# Substitutions in a minibinder against holo-[acyl-carrier-protein] synthase

The target, holo-[acyl-carrier-protein] synthase from Gammaproteobacteria: MAIVGLGTDIVEIERISAHVARSGDKLAKRVLTEAEFEIYQQHSQPSRYLAKRFAAKEAAAKALGTGIGRGVSFQHIHIGNTPDGAPTIDFTEGAQQRLTLLNGVVGHISIADEKSYAIATVILESR

The starting binder, 65 residues long: SMSIREQIAELFEEKDLKEAKKEAIKLFKEYIKKGGSDFTEDDLQNVLVYADFFEDKEIVLDYLR

Predicted structure:
Amino acid sequence: MAIVGLGTDIVEIERISAHVARSGDKLAKRVLTEAEFEIYQQHSQPSRYLAKRFAAKEAAAKALGTGIGRGVSFQHIHIGNTPDGAPTIDFTEGAQQRLTLLNGVVGHISIADEKSYAIATVILESR
Amino acid sequence: SMSIREQIAELFEEKDLKEAKKEAIKLFKEYIKKGGSDFTEDDLQNVLVYADFFEDKEIVLDYLR
């Protein structure tokens, strides 16, 4: 068992809020899966929710070694929560294919936020 | 010869963000018309989202390169 990828990303929450104010849901629709977007629309702090998912998916794509692009889409990276509230990460399509090329089998994610920032870290683990 | 990614990167090097986005869309339409397939509509939309979100051409260039 080995670490086959590591990525981190930090995003200023106001940068997300400013984009939403200027462009509506364009960023959210690109970043969030359909299921995540439904949560976003009903969330008490939607810009903070989106910031966390943006940082999470950027960190995941860095851990895969590609960044977003080169067959890895925001839509291929699924961020959920356990019943106890801990974040989870799952991959589909091009992101899953990239994980498999690394001999990875599972991702681990931690997400933190402060007043101004959201940060995420993703570790990919082999069998 | 320059790849579509390199051509779009050159637009962002040479022009302001607003003009570079407009020219990238035109360049992409031409690329698809000529049968290009290595750079997709999704790739273009991610470039445009990064340009609009960050308003910083260096981040867009990092994405492309």

The target site combined helical residues (Arg15, Ile16, His19, Arg22, Leu27, Arg30, Phe54, Glu58, Phe74), a strand (Asp9 to Val11) and loop residues (Ile68 to Arg70, Ser73). It offered hydrophobic surface among charged side chains, and the starting binder met it mainly through helix 3. Both chains had a phenylalanine at position 54.

All structures and binding outcomes here were computed, and none came from an assay. Each candidate was built on, and compared with, the current lead, meaning the best design so far.

## Candidate 1: Asn46Phe/Asp52Phe

Our calculations indicated that Asn46Phe/Asp52Phe disfavored complex formation. In the starting design, binder Asn46 hydrogen-bonded to target Arg30, while binder Asp52 bonded to target His19 and Ser23 and made a backbone hydrogen bond with Arg22. Phenylalanine side chains cannot replace such polar bonds, which may be why no reliable pose emerged. The pair was dropped.

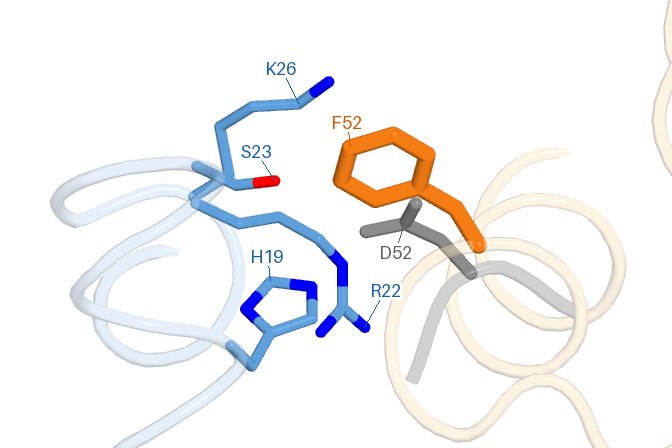
Asp52Phe, laid onto the earlier pose near target His19, Arg22, Ser23 and Lys26, with the old side chain gray, the new one orange and target residues blue. Each close-up shows one of several predicted models, with close polar atoms joined by dashes; a bond that most other predictions lack is treated as absent in the text.

## Candidate 2: Asp52Asn/Glu55Lys

The binder was changed by Asp52Asn/Glu55Lys, and severe impairment of binding was predicted. Binder Glu55, in the loop after helix 3, had formed a salt bridge with target Arg22. Removing two acids and adding a lysine near that arginine plausibly turned attraction into repulsion. The binder's placement became uncertain, and neither substitution was kept.

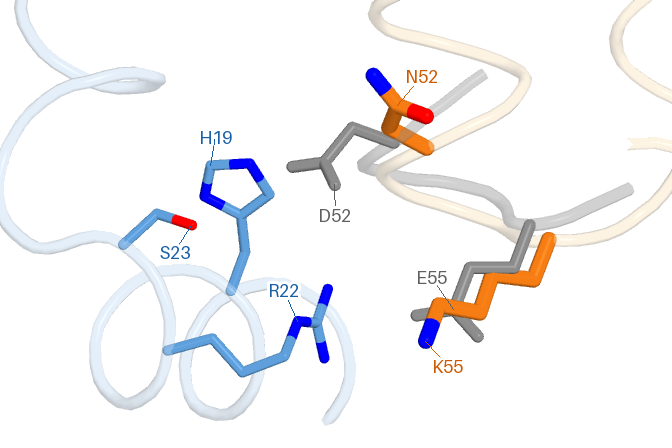
Asp52Asn/Glu55Lys with target His19, Arg22 and Ser23.

## Candidate 3: Asp42Leu/Phe53Met

For binding, Asp42Leu/Phe53Met was predicted to be detrimental. On helix 3, Asp42 had formed a salt bridge with target Arg30, and Phe53 had rested against target Val11, Arg15, Ile16, His19, Leu27 and Phe54. Leucine cannot pair with a charge, but with no trustworthy pose, either substitution could have been responsible. The lead stood.

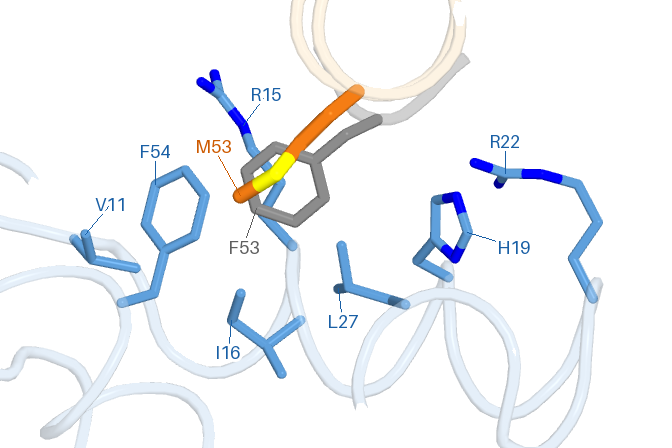
Phe53Met among target Val11, Arg15, Ile16, His19, Arg22, Leu27 and Phe54.

## Candidate 4: Lys33Ala/Val49Met

The predicted binding outlook for Lys33Ala/Val49Met was positive. Binder position 33, on helix 2, made no lasting target contact in either form. On helix 3, Val49 had packed only against target Arg30, whereas the longer, flexible methionine also reached Leu27 and Phe74. Binder Tyr63 lost its contact with target Gly69. Better hydrophobic filling was the likely source of the gain, although the substitutions were not tested separately. This became the current lead.

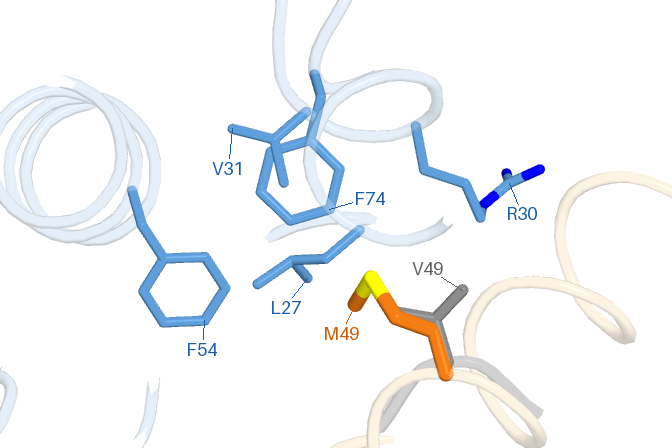
Val49Met with target Leu27, Arg30, Val31, Phe54 and Phe74.

## Candidate 5: Asp43Glu/Asn46Gln

Introduced into the binder, Asp43Glu/Asn46Gln greatly compromised the predicted affinity. Binder Asp43 had only grazed target Gly69 and Arg70, while Asn46 held its hydrogen bond to target Arg30. Both substitutions preserved the functional group and added a methylene, yet the complex could not be modelled with confidence. Side-chain length may therefore have mattered here. Both were discarded.

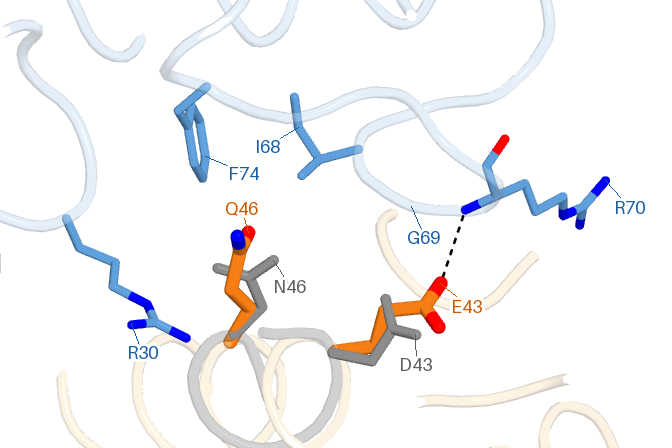
Asp43Glu/Asn46Gln with target Arg30, Ile68, Gly69, Arg70 and Phe74.

## Candidate 6: Asp52Tyr/Phe54Leu

With Asp52Tyr/Phe54Leu, the modelled complex seemed much more loosely bound. Binder Asp52 had made a backbone hydrogen bond with target Arg22. Binder Phe54 had packed against target Arg15 and Phe54, with a backbone bond to Arg15. Losing an acid and a flat ring beside these arginines could each have hurt, but no dependable pose remained to tell them apart. The lead was unchanged.

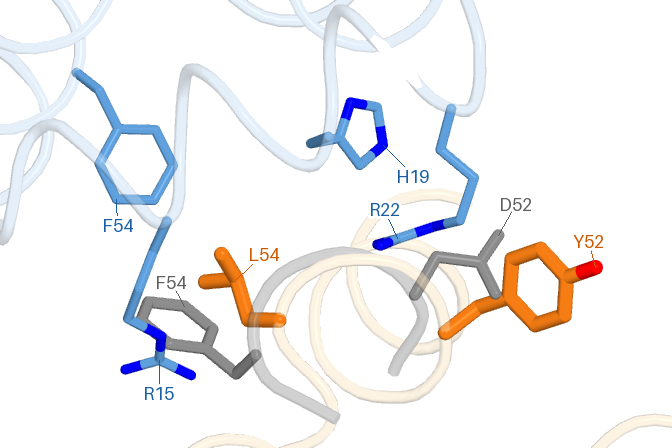
Asp52Tyr/Phe54Leu with target Arg15, His19, Arg22 and Phe54.

## Candidate 7: Asn46Val

Our calculations indicated that Asn46Val strongly disfavored complex formation. This substitution alone was enough to leave the pose unresolved. Valine lacks the amide that had bonded to target Arg30, and its branched side chain suits helices poorly. Together with the glutamine candidate, this suggested a need for a polar group of the right reach. Asn46 stayed.

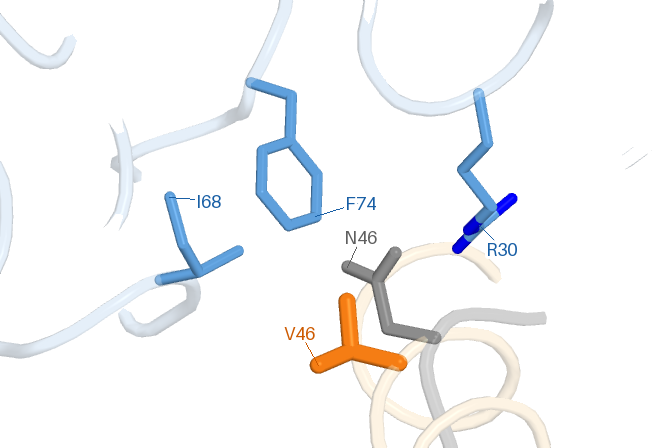
Asn46Val with target Arg30, Ile68 and Phe74.

## Candidate 8: Met49Arg

The binder was changed by Met49Arg, and the predicted consequence was a large impairment of binding. Methionine had lain against target Leu27, Arg30 and Phe74. Arginine is also long, but it would bring a positive charge into a hydrophobic patch beside another arginine. That mismatch probably explained why no convincing pose was found. Met49 was retained.

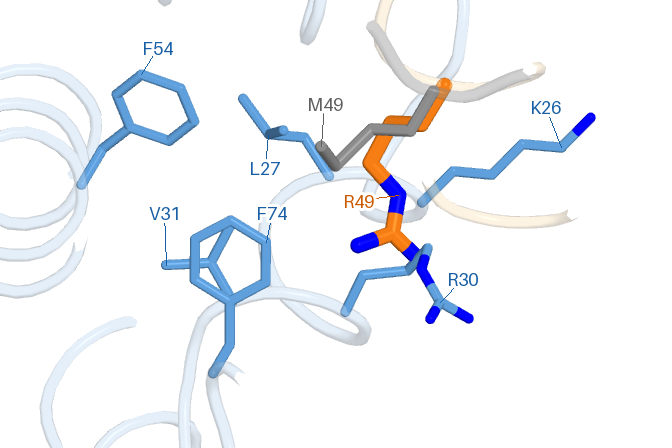
Met49Arg, laid onto the earlier pose near target Lys26, Leu27, Arg30, Val31, Phe54 and Phe74.

## Candidate 9: Gln45Tyr/Asn46Tyr

For binding, Gln45Tyr/Asn46Tyr was computed to be highly detrimental. Binder Tyr45 packed against target Arg30, as glutamine had. Binder Tyr46 gave up the hydrogen bond to Arg30 and leaned on target Ile68 and Phe74 instead, while binder Asp52 lost its backbone bond with target Arg22. The added packing apparently did not repay the lost polar contacts, and the pair was dropped.

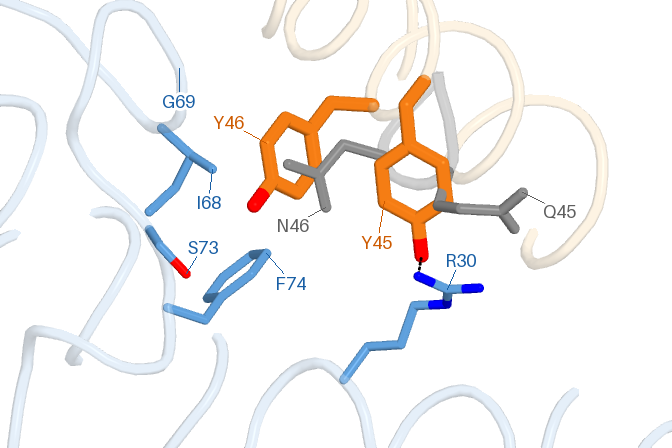
Gln45Tyr/Asn46Tyr with target Arg30, Ile68, Gly69, Ser73 and Phe74.

## Candidate 10: Leu64Lys

The computed binding outlook for Leu64Lys was negative. Leu64, on the binder's helix 4, had just brushed target Arg70, and lysine made no persistent contact. So small a change at the interface did not explain the result. Leucine may instead have supported the binder's own structure, and it was kept.

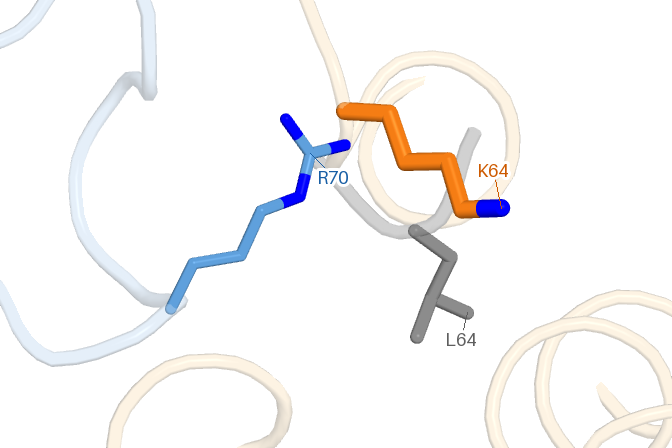
Leu64Lys near target Arg70, with the old binder laid onto the new pose.

## Candidate 11: Leu64Gly

Introduced into the binder, Leu64Gly compromised the predicted affinity. Glycine gained a backbone hydrogen bond with target Arg70, but binder Phe54 lost its own with target Arg15. Glycine removes hydrophobic bulk and tends to loosen helices, so the cost may again have been structural. The lead held.

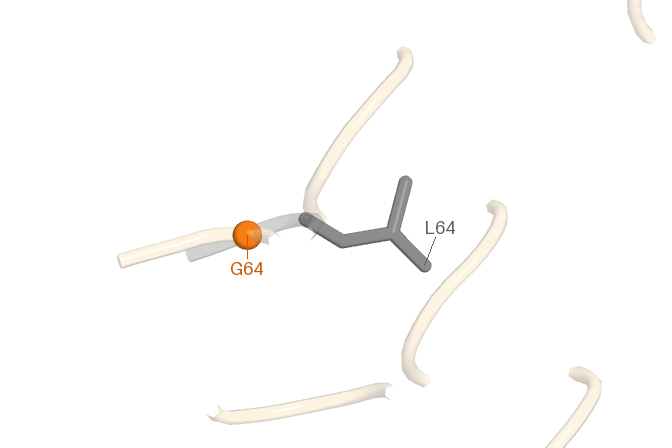
Leu64Gly, with no target residue close enough to be drawn.

## Candidate 12: Lys34Asn/Phe53Val

With Lys34Asn/Phe53Val, the modelled complex seemed more tightly bound. Binder position 34, on helix 2, had no stable target contact before or after. Binder Val53 kept target Arg15, His19 and Leu27 but gave up Val11, Ile16 and Phe54. Its neighbors took up some of that surface: binder Met49 now reached target Phe54, and binder Phe54 reached target Val11. Binder Glu55 lost its salt bridge with target Arg22.

A compact side chain may have let helix 3 settle more closely, although valine's share of the gain was not isolated. Both substitutions entered the current lead.

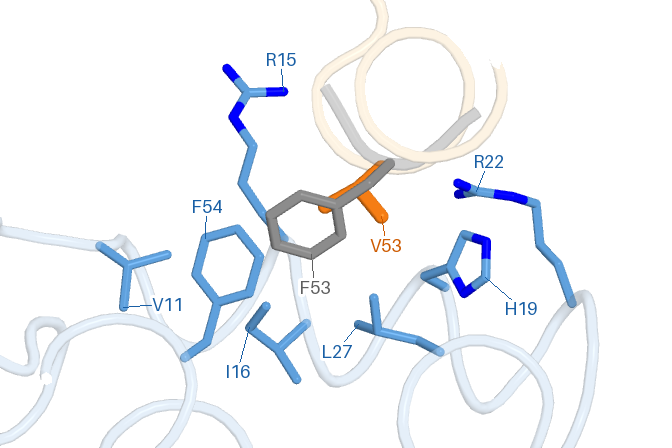
Phe53Val among target Val11, Arg15, Ile16, His19, Arg22, Leu27 and Phe54.

## Candidate 13: Gln45Ser/Tyr50Asp

Our calculations indicated that Gln45Ser/Tyr50Asp strongly disfavored complex formation. Binder Gln45 had by now been only lightly touching target Arg30, whereas Tyr50, also on helix 3, had packed against target Phe54 and Glu58 and hydrogen-bonded to Glu58. Aspartate removed the ring and would set one acid against another, making it the likelier cause. No credible pose emerged, and the lead stood.

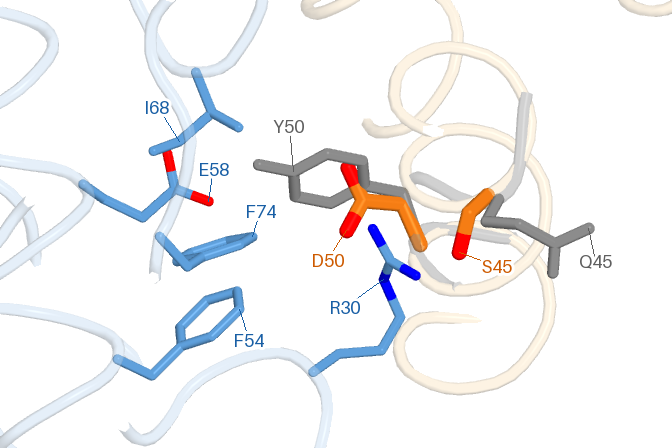
Gln45Ser/Tyr50Asp, laid onto the earlier pose near target Arg30, Phe54, Glu58, Ile68 and Phe74.

## Candidate 14: Tyr50Trp

The binder was changed by Tyr50Trp, and a large enhancement of binding was predicted. Tryptophan kept the hydrogen bond to target Glu58 and the packing against target Phe54, and traded packing on Glu58 for Ile68. Its indole offers both a hydrogen-bond donor and a broader hydrophobic face, which probably suited this mixed surface.

Elsewhere, binder Asn46 gained contact with target Phe74, and binder Tyr63 left target Ile68 to pack against and hydrogen-bond to Asp9. This candidate became the current lead.

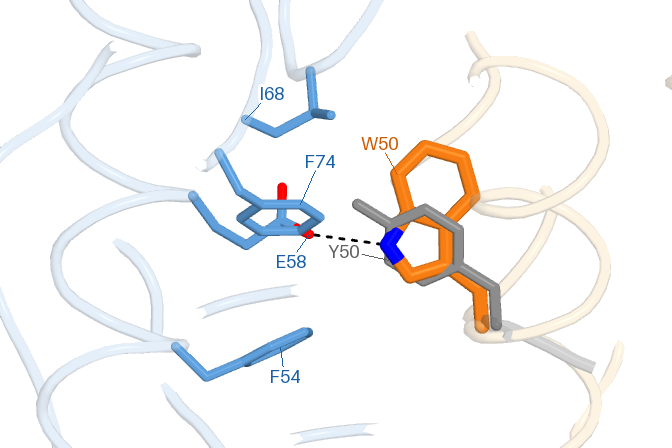
Tyr50Trp with target Phe54, Glu58, Ile68 and Phe74.

## Candidate 15: Ala33Lys/Trp50Tyr

For binding, Ala33Lys/Trp50Tyr was predicted to be very detrimental. Both substitutions restored starting residues, and binder position 33 still made no steady contact. Tyrosine bonded to and packed against target Glu58 but lacked tryptophan's contacts with target Phe54 and Ile68. Binder Gln45, Asn46 and Val53 lost their packing against target Arg30, Phe74 and Arg15, respectively, although binder Asp42 gained a backbone bond with Arg30. The result agreed with the predicted benefit of tryptophan alone, and the lead was kept.

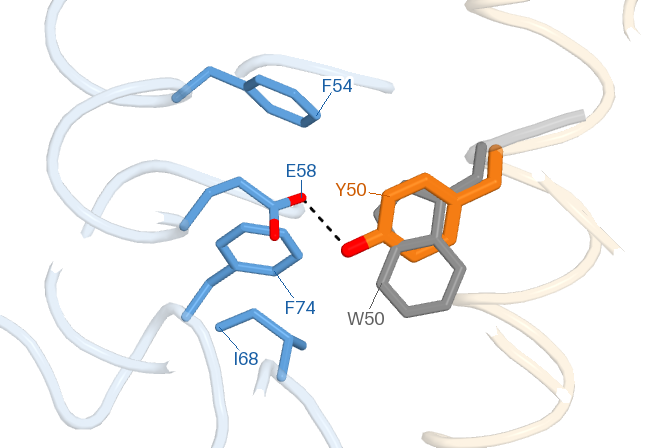
Trp50Tyr with target Phe54, Glu58, Ile68 and Phe74.

## Candidate 16: Arg5Met/Glu55Val

The predicted binding outlook for Arg5Met/Glu55Val was negative. Arg5, on the binder's helix 1, had hydrogen-bonded to the backbone of target Ile68 and packed against Arg70 despite their like charges. Methionine held neither contact. Binder position 55 only skimmed target Arg22 in both forms, and binder Trp50 gained packing against target Glu58. Losing the Arg5 contacts plausibly outweighed any relief from repulsion. Neither substitution was carried forward.

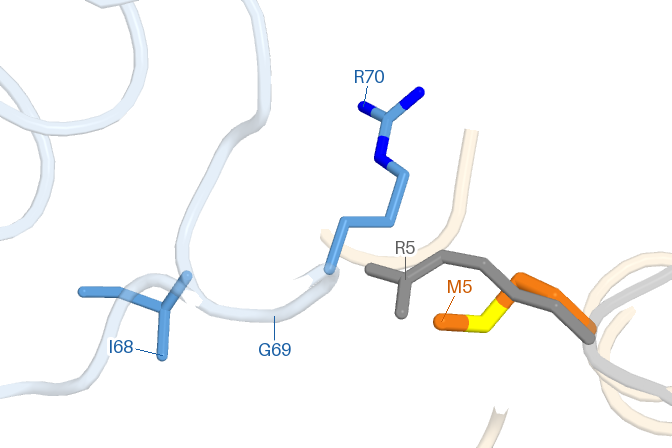
Arg5Met with target Ile68, Gly69 and Arg70.

## Candidate 17: Asp52Ser/Glu55Arg

Introduced into the binder, Asp52Ser/Glu55Arg sharply reduced the predicted affinity. Binder Asp52 had made its backbone bond with target Arg22, which Glu55 only grazed, and the variant could not be placed reliably. As with Asp52Asn/Glu55Lys, making this region more positive probably worked against the nearby target arginine. Both acids stayed.

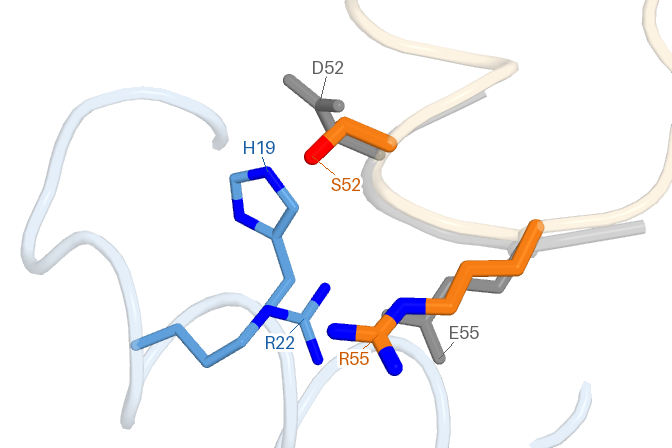
Asp52Ser/Glu55Arg with target His19 and Arg22.

## Candidate 18: Gln45Thr/Phe54Met

With Gln45Thr/Phe54Met, the modelled complex seemed far more loosely bound. The binder adopted a different pose, with Thr45 against target Arg15, whereas Gln45 had met Arg30. Binder Met54 touched target Phe54 and Phe74, losing the ring's packing against Val11 and Arg15 and the backbone bond with Arg15. The original residues may have helped fix the orientation of helix 3, and both were retained.

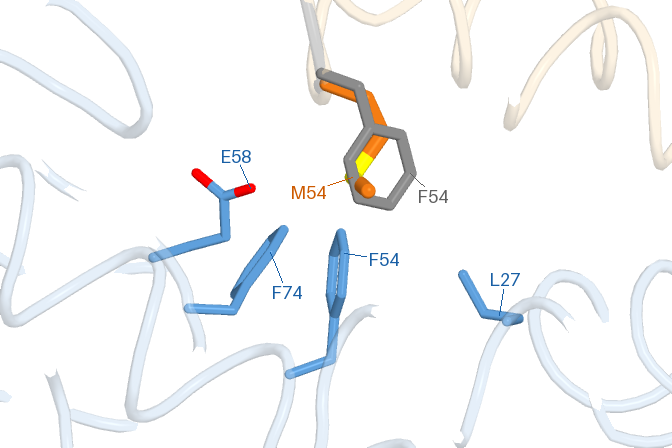
Phe54Met near target Leu27, Phe54, Glu58 and Phe74, with the old binder laid onto the new pose.

## Candidate 19: Leu64Asp

Our calculations indicated that Leu64Asp strongly disfavored complex formation. Despite its opposite charge, aspartate formed no lasting contact with target Arg70. Binder Tyr63 lost its hydrogen bond to target Asp9, and binder Gln45 and Val53 lost their packing against target Arg30 and Arg15. New contacts from binder Trp50 to target Glu58 and binder Arg65 to target Lys62 evidently did not compensate. Positive, negative and minimal replacements had all fared worse, consistent with a structural role for Leu64, which stayed.

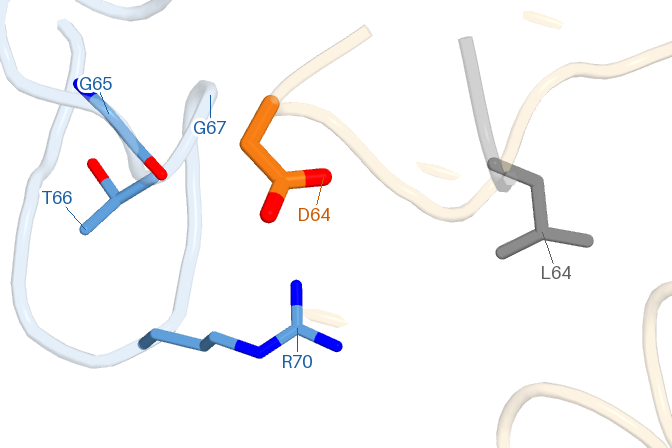
Leu64Asp near target Gly65, Thr66, Gly67 and Arg70, with the old binder laid onto the new pose.

## The resulting design

The best design overall was candidate 14, carrying Lys33Ala/Lys34Asn/Val49Met/Tyr50Trp/Phe53Val. It was predicted to bind far better than the starting design, and its interface was modelled with confidence.

Its sequence: SMSIREQIAELFEEKDLKEAKKEAIKLFKEYIANGGSDFTEDDLQNVLMWADVFEDKEIVLDYLR

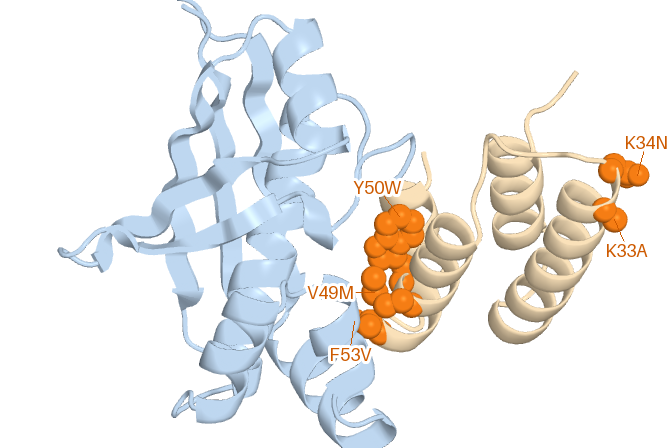
The final complex, with the target pale blue, the binder pale orange and side chains that differ from the start as orange spheres.

## What this target wants from a binder

The predictions favored a hydrophobic center on binder helix 3. Position 50 did best with tryptophan, covering target Phe54 and Ile68 while bonding to Glu58, and this was the clearest gain from a single substitution. Position 49 suited a long, uncharged methionine against target Leu27, Arg30, Phe54 and Phe74. A compact valine at 53 and an aromatic ring at 54 covered the surface around target Arg15, although these positions were only ever changed alongside others.

Around that center, the predictions favored polar partners for the target's arginines: binder Asp42, Gln45 and especially Asn46 at Arg30, and acids at 52 and 55 near Arg22. Outside helix 3, the best design used Arg5 to bond to the target's Ile68 backbone and Tyr63 to bond to target Asp9, and leucine was preferred at 64 despite its marginal contact.

The predictions argued against charge at binder positions 49 and 50, positive residues near target Arg22, longer or nonpolar replacements for binder Asn46, and replacing Leu64 with glycine or a charged residue.